The target is the Veg protein from Clostridium, or possibly one domain of it. The site is a patch of strands and loops beside the end of a helix, and the binder is an antibody Fv with a heavy and a light chain.

Target sequence: MELNKTIATIKKDIQNHLGEKVTLKANGGRKKILVNDGVIESVHPSIFVVRLENDTQRTVTYSYSDVLTKTVLLYYPV

Starting design: VH: QVQLQESGPGLVKPSETLSLTCAVSGYSISSPIFWGWIRQPPGKGLEWIGSIYYNGITKYNPSLKSRVTISVDTSKNQFSLKLSSVTAADTAVYYCAGIEIVYLSVENWGQGTLVTVSS VL: QSVLTQPPSVSAAPGQKVTISCSGSSSNIGRYSVSWYQQLPGTAPKRLIYDNNKRSSGIPDRFSGSKSGTSATLGITGLQTGDEADYYCGTSDSGARLVFGGGTKLEIK

Numbering runs sequentially along each chain, not by an antibody scheme. All structures and effects here come from computation, and none from experiment. Each step mutates the parent sequence, meaning the best design so far, and is compared with it.

Step 1 pairs heavy Tyr54His with light Gly95Ala and is predicted to be very damaging. In the parent, Tyr54 rests on target Ser42 and hydrogen-bonds to the Val43 backbone, while Gly95 only grazes Glu20. The shorter histidine may not reach as far, but the variant cannot be placed reliably, so neither mutation can be singled out.

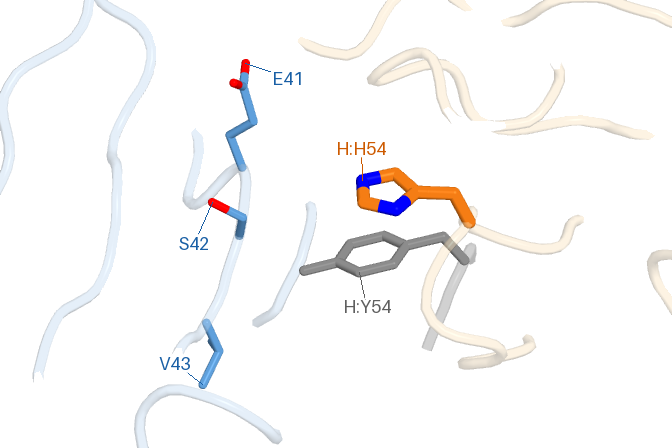
Heavy Tyr54His near target Glu41, Ser42 and Val43, with the old side chain gray, the new one orange and target residues blue. Here and below, any dashes link polar atoms that lie close in one sampled model; the text counts only contacts that most of the models share.

In step 2, heavy Val102Tyr underperforms badly in silico. Valine fits against target Arg51, Glu53 and Thr56. The variant has no dependable binding mode, which suggests that this spot lacks room for a large ring.

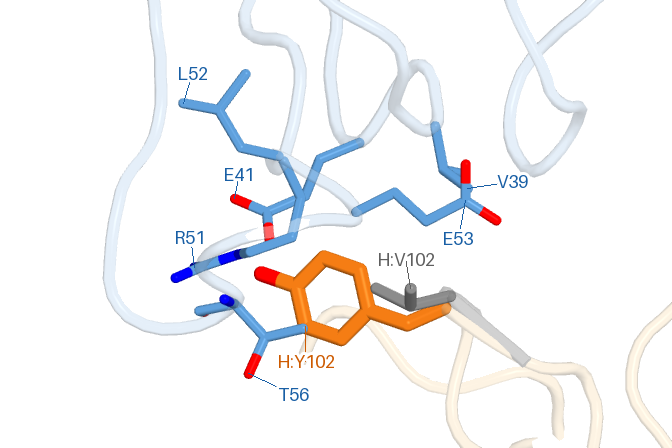
Heavy Val102Tyr laid onto the parent pose, near target Arg51, Glu53 and Thr56.

Step 3, heavy Ile101Lys with heavy Tyr103Ser, is computed to be highly unfavorable. Ile101 lies against target Val39 and Glu41, and Tyr103 touches Thr56 and hydrogen-bonds to the Glu53 backbone. Trading both for polar side chains plausibly strips packing from CDR-H3, and no clear pose emerges.

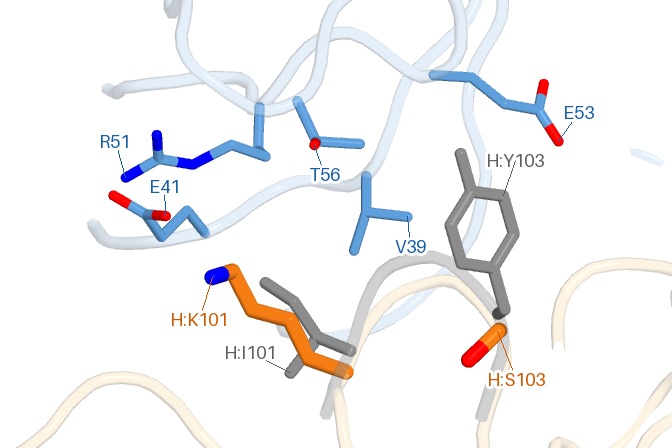
Heavy Ile101Lys and Tyr103Ser laid onto the parent pose, near target Val39, Glu41, Glu53 and Thr56.

Heavy Tyr103Arg, in step 4, is predicted to be tolerated, with no real change. Arginine keeps the hydrogen bond to the target Glu53 backbone and adds packing and a salt bridge with that residue. It also gives up Thr56 and sits near the like charge of target Lys21, so gains and losses may cancel. The parent sequence stays.

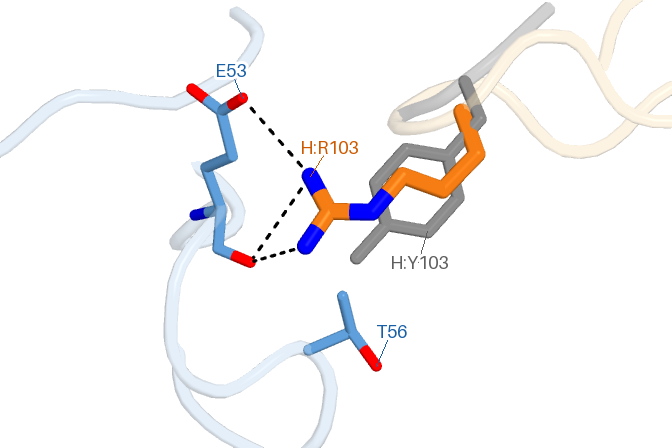
Heavy Tyr103Arg beside target Glu53 and Thr56.

With heavy Phe34Leu and heavy Tyr54Asn, step 5 is predicted to bind far more weakly. Phe34 covers target Gly19, whose lack of a side chain lets a flat ring approach the backbone. The ring of Tyr54 on Ser42 goes too, and the complex becomes uncertain.

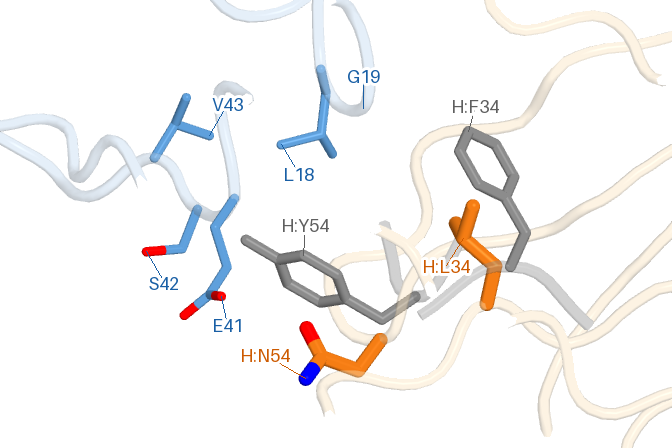
Heavy Tyr54Asn and Phe34Leu near target Gly19, Ser42 and Val43.

Step 6 combines heavy Tyr53Arg and heavy Tyr103Phe, and underperforms by a wide margin in silico. Tyr53 spans target Leu18 and Glu41 and hydrogen-bonds to the Glu41 backbone. Arginine may be a poor cover for the leucine, but with no trustworthy pose, the lost hydroxyl at heavy 103 cannot be excluded as a cause.

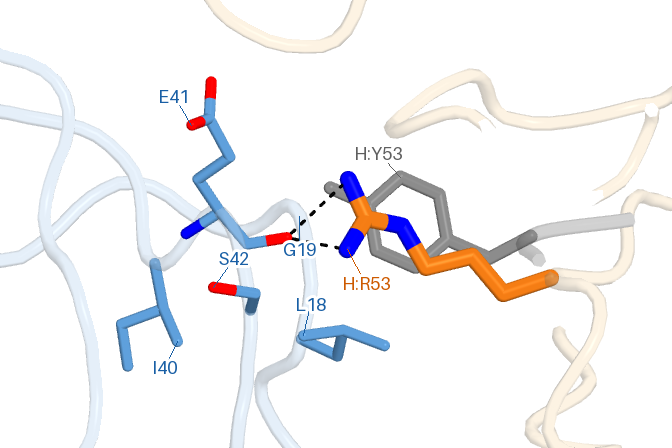
Heavy Tyr53Arg near target Leu18 and Glu41.

Heavy Asn55Asp and light Gly95Asp make up step 7, which is computed to be strongly unfavorable. Asn55 leans on target Leu18, and Gly95 is close to Glu20. The placement is unresolved, though acids beside a hydrophobic residue and another acid would be expected to fit poorly.

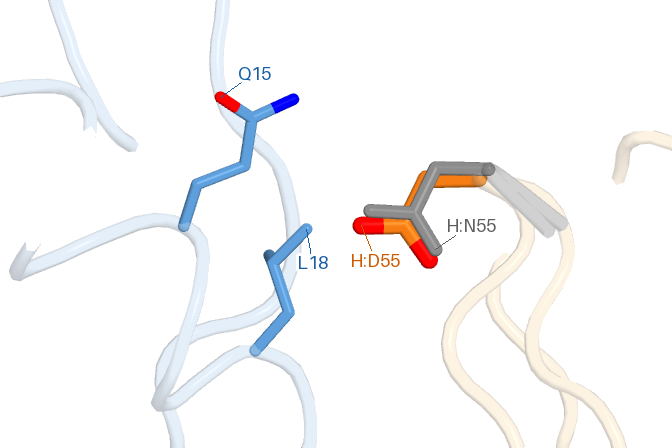
Heavy Asn55Asp laid onto the parent pose, near target Gln15 and Leu18.

Step 8 introduces heavy Tyr53Arg, Tyr54Ser and Asn55Asp, a set predicted to be severely damaging. The original residues together cover target Leu18, Glu41 and Ser42 and supply two hydrogen bonds to the target backbone. Losing both rings probably undermines CDR-H2, and the model finds no convincing arrangement.

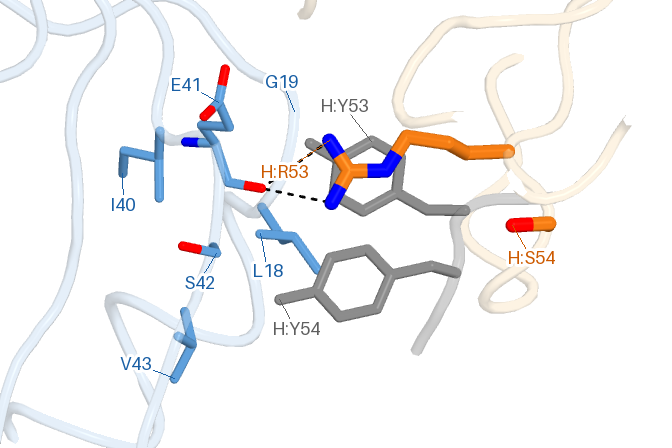
Heavy Tyr53Arg and Tyr54Ser near target Leu18, Glu41, Ser42 and Val43.

In step 9, heavy Pro32Thr, Phe34Gly and Tyr53Leu give a design predicted to bind much more weakly. The parent residues contact target Glu41, Gly19 and Leu18. Glycine leaves nothing to cover Gly19 and leucine cannot make a side-chain hydrogen bond, but without a credible pose these remain guesses.

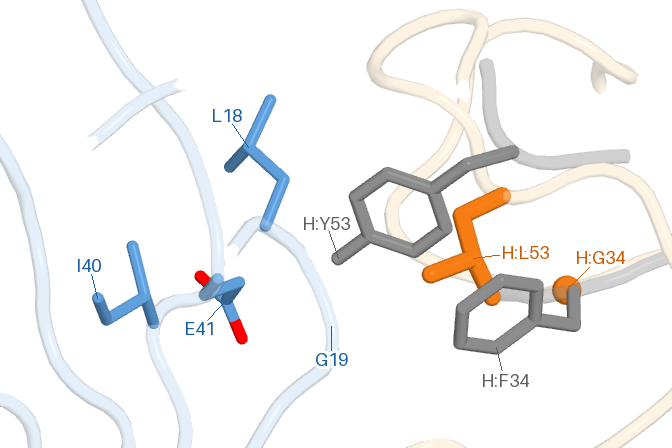
Heavy Tyr53Leu and Phe34Gly laid onto the parent pose, near target Leu18, Gly19 and Glu41.

Step 10, heavy Ile101Tyr with light Ala96Thr, underperforms heavily in silico. Both mutations add bulk, one against target Val39 and Glu41 and the other at a faint contact with Gly19. Crowding at either could explain why the variant has no well-defined position.

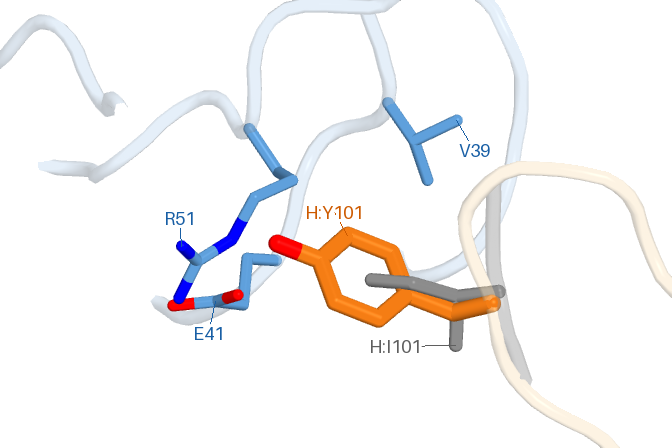
Heavy Ile101Tyr laid onto the parent pose, near target Val39, Glu41 and Arg51.

Heavy Pro32Tyr, in step 11, is predicted to be advantageous. Proline touches target Glu41, whereas tyrosine reaches along the strand to Ser42 and His44. The ring probably helps by covering more of this edge of the site. This design becomes the parent sequence.

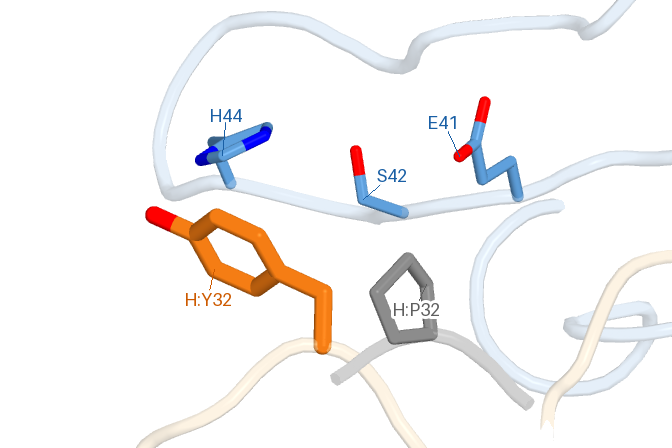
Heavy Pro32Tyr beside target Glu41, Ser42 and His44.

Step 12, heavy Ile33Tyr, is computed to be very unfavorable. Neither side chain makes steady contact with the target, so the effect is presumably indirect. Heavy Tyr32 shifts from target His44 to Glu41, heavy Tyr53 loses Val43 and heavy Ile57 loses Gln15, although heavy Tyr103 gains Thr56.

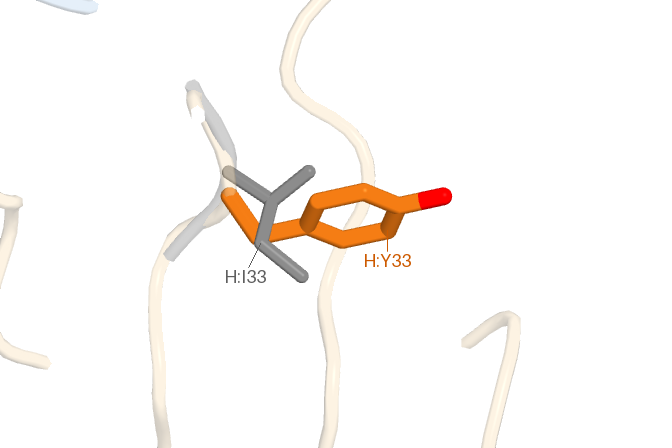
Heavy Ile33Tyr, with the old binder laid onto the new pose and no target residue close enough to draw.

In step 13, heavy Ile57Gln is predicted to bind more weakly. Isoleucine sits against target Gln15, while glutamine only brushes Gln15 and Leu18. Other contacts rearrange, with some gains but with heavy Phe34 leaving Leu18 and heavy Tyr53 leaving Val43. A branched hydrophobic side chain seems to brace this edge better.

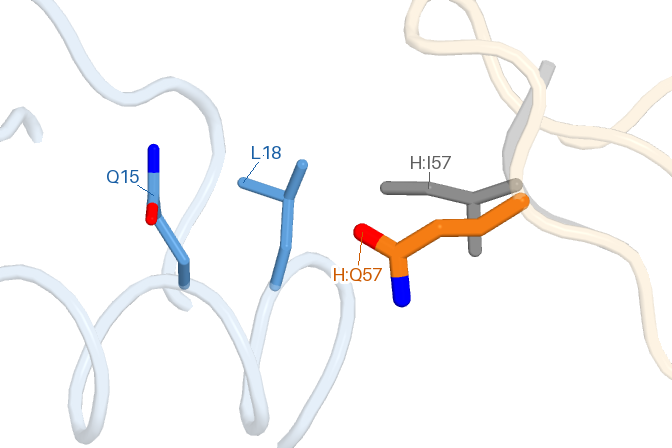
Heavy Ile57Gln near target Gln15 and Leu18, with the old binder laid onto the new pose.

Step 14 brings together heavy Tyr32Asn, light Tyr32Arg and light Ser94Gly, and outperforms the parent in silico. Heavy Asn32 gives up target His44, keeps Ser42 and hydrogen-bonds to the Glu41 backbone. Light Arg32 still lies on Lys21 and adds a hydrogen bond to the Gly19 backbone, while light Gly94 drops a marginal contact with Glu20. The new hydrogen bonds may account for the gain, but no mutation is isolated. All three carry forward.

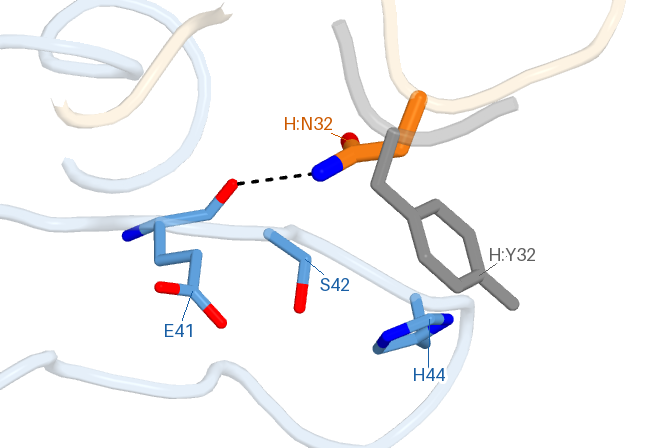
Heavy Tyr32Asn beside target Glu41, Ser42 and His44.

Heavy Ile33Tyr with heavy Glu100Leu, step 15, is computed to be favorable. Neither position holds a steady target contact before or after. Elsewhere, heavy Tyr53 and light Arg31 gain hydrogen bonds to the backbones of target Val43 and Val78. Heavy Asn32 now packs against Glu41, losing its backbone bond there and its contact with Ser42.

The pair may reshape the loops, though the contacts do not show how. Since Ile33Tyr alone is predicted to be damaging in an earlier parent, its effect appears to depend on context. Both mutations join the parent sequence.

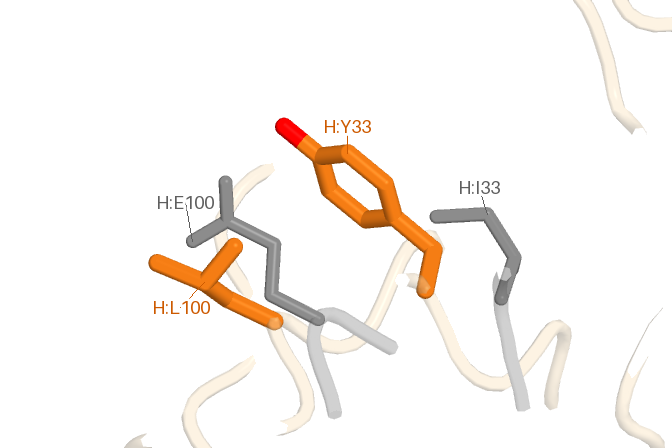
Heavy Ile33Tyr and Glu100Leu, with no target residue close enough to draw.

Step 16, heavy Lys59Ser, is predicted to be highly damaging. Lysine forms a salt bridge with target Glu20 and a hydrogen bond to the Asn16 backbone. The short, uncharged serine makes neither, and the binder adopts a different pose, suggesting that the lysine anchors its orientation.

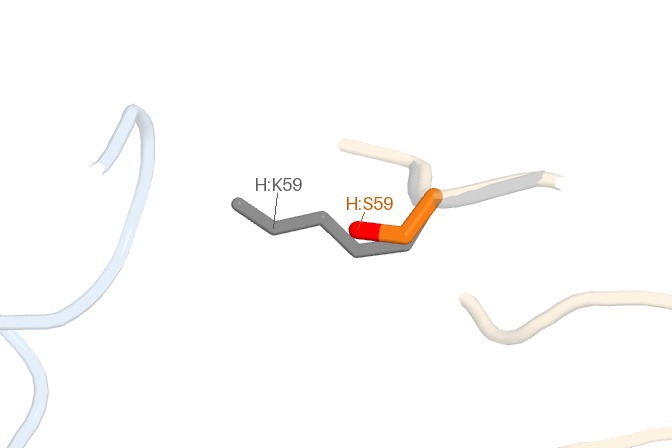
Heavy Lys59Ser, with the old binder laid onto the new pose and no target residue close enough to draw.

With heavy Phe34Tyr and heavy Ile101Pro, step 17 underperforms sharply in silico. Both parent residues now press on target Leu18, with Phe34 also on Gly19 and Ile101 on Glu41. A buried hydroxyl or a proline-distorted loop could disrupt this cluster, but the modelled complex is too uncertain to tell.

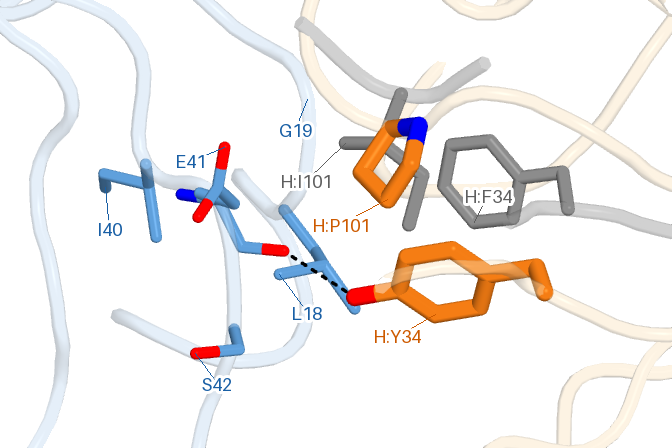
Heavy Ile101Pro and Phe34Tyr near target Leu18, Gly19 and Glu41.

Light Ala96Ser, in step 18, is computed to be unfavorable. Alanine nestles against target Gly19, while serine instead hydrogen-bonds to the Leu18 backbone. Heavy Tyr54 gains a bond to the Val43 backbone, but heavy Phe34 loses Gly19 and heavy Asn32 loses its packing on Glu41. The new bonds apparently do not repay the lost packing.

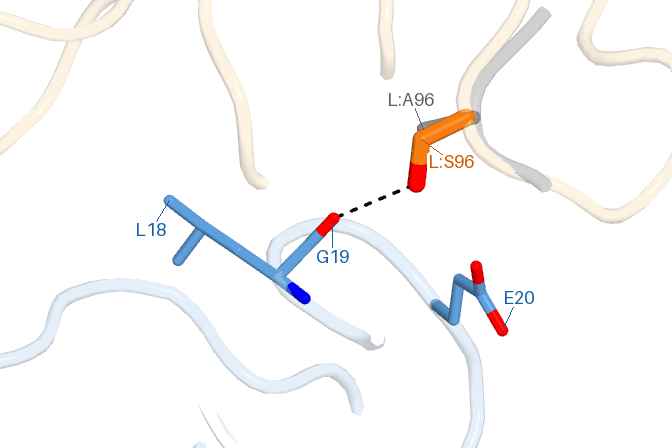
Light Ala96Ser beside target Leu18, Gly19 and Glu20.

The best design is the one from step 15. It carries heavy Pro32Asn, Ile33Tyr and Glu100Leu, and light Tyr32Arg and Ser94Gly. Its interface is modelled with confidence, and it far outperforms the starting design in silico.

Final design: VH: QVQLQESGPGLVKPSETLSLTCAVSGYSISSNYFWGWIRQPPGKGLEWIGSIYYNGITKYNPSLKSRVTISVDTSKNQFSLKLSSVTAADTAVYYCAGILIVYLSVENWGQGTLVTVSS VL: QSVLTQPPSVSAAPGQKVTISCSGSSSNIGRRSVSWYQQLPGTAPKRLIYDNNKRSSGIPDRFSGSKSGTSATLGITGLQTGDEADYYCGTSDGGARLVFGGGTKLEIK

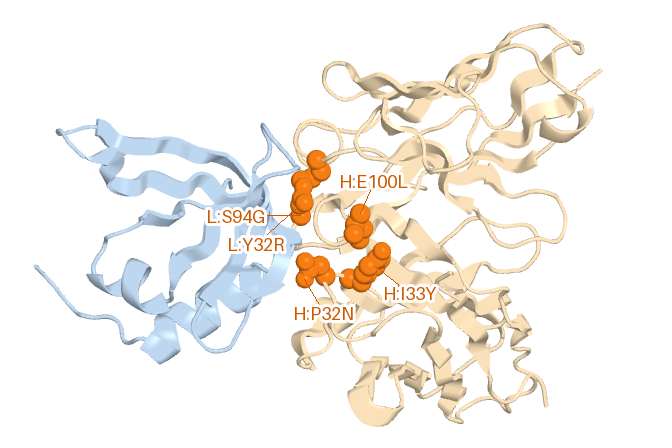
The whole final complex, with the target pale blue, the binder pale orange and side chains that differ from the start as orange spheres.

The predictions favor a hydrophobic and aromatic cover over target Leu18 and Gly19, supplied by heavy Phe34, Tyr53 and Ile101 and the small light Ala96. Around it, they favor a long positive side chain at heavy 59 for target Glu20, a branched hydrophobic one at heavy 57 for Gln15, and a compact one at heavy 102 for Arg51. Hydrogen bonds complete the modelled interface, from heavy Asn32 to Glu41, and from heavy Tyr53, light Arg31 and light Arg32 to the backbones of Val43, Val78 and Gly19. Heavy 103 accepts either tyrosine or arginine.

The predictions disfavor a large ring at heavy 102, serine at heavy 59, and polar replacements at heavy 57 or light 96. Every variant that alters heavy Phe34, Tyr53, Tyr54 or Ile101 also fares much worse, although each includes other mutations, so the case for keeping any one of them is less direct.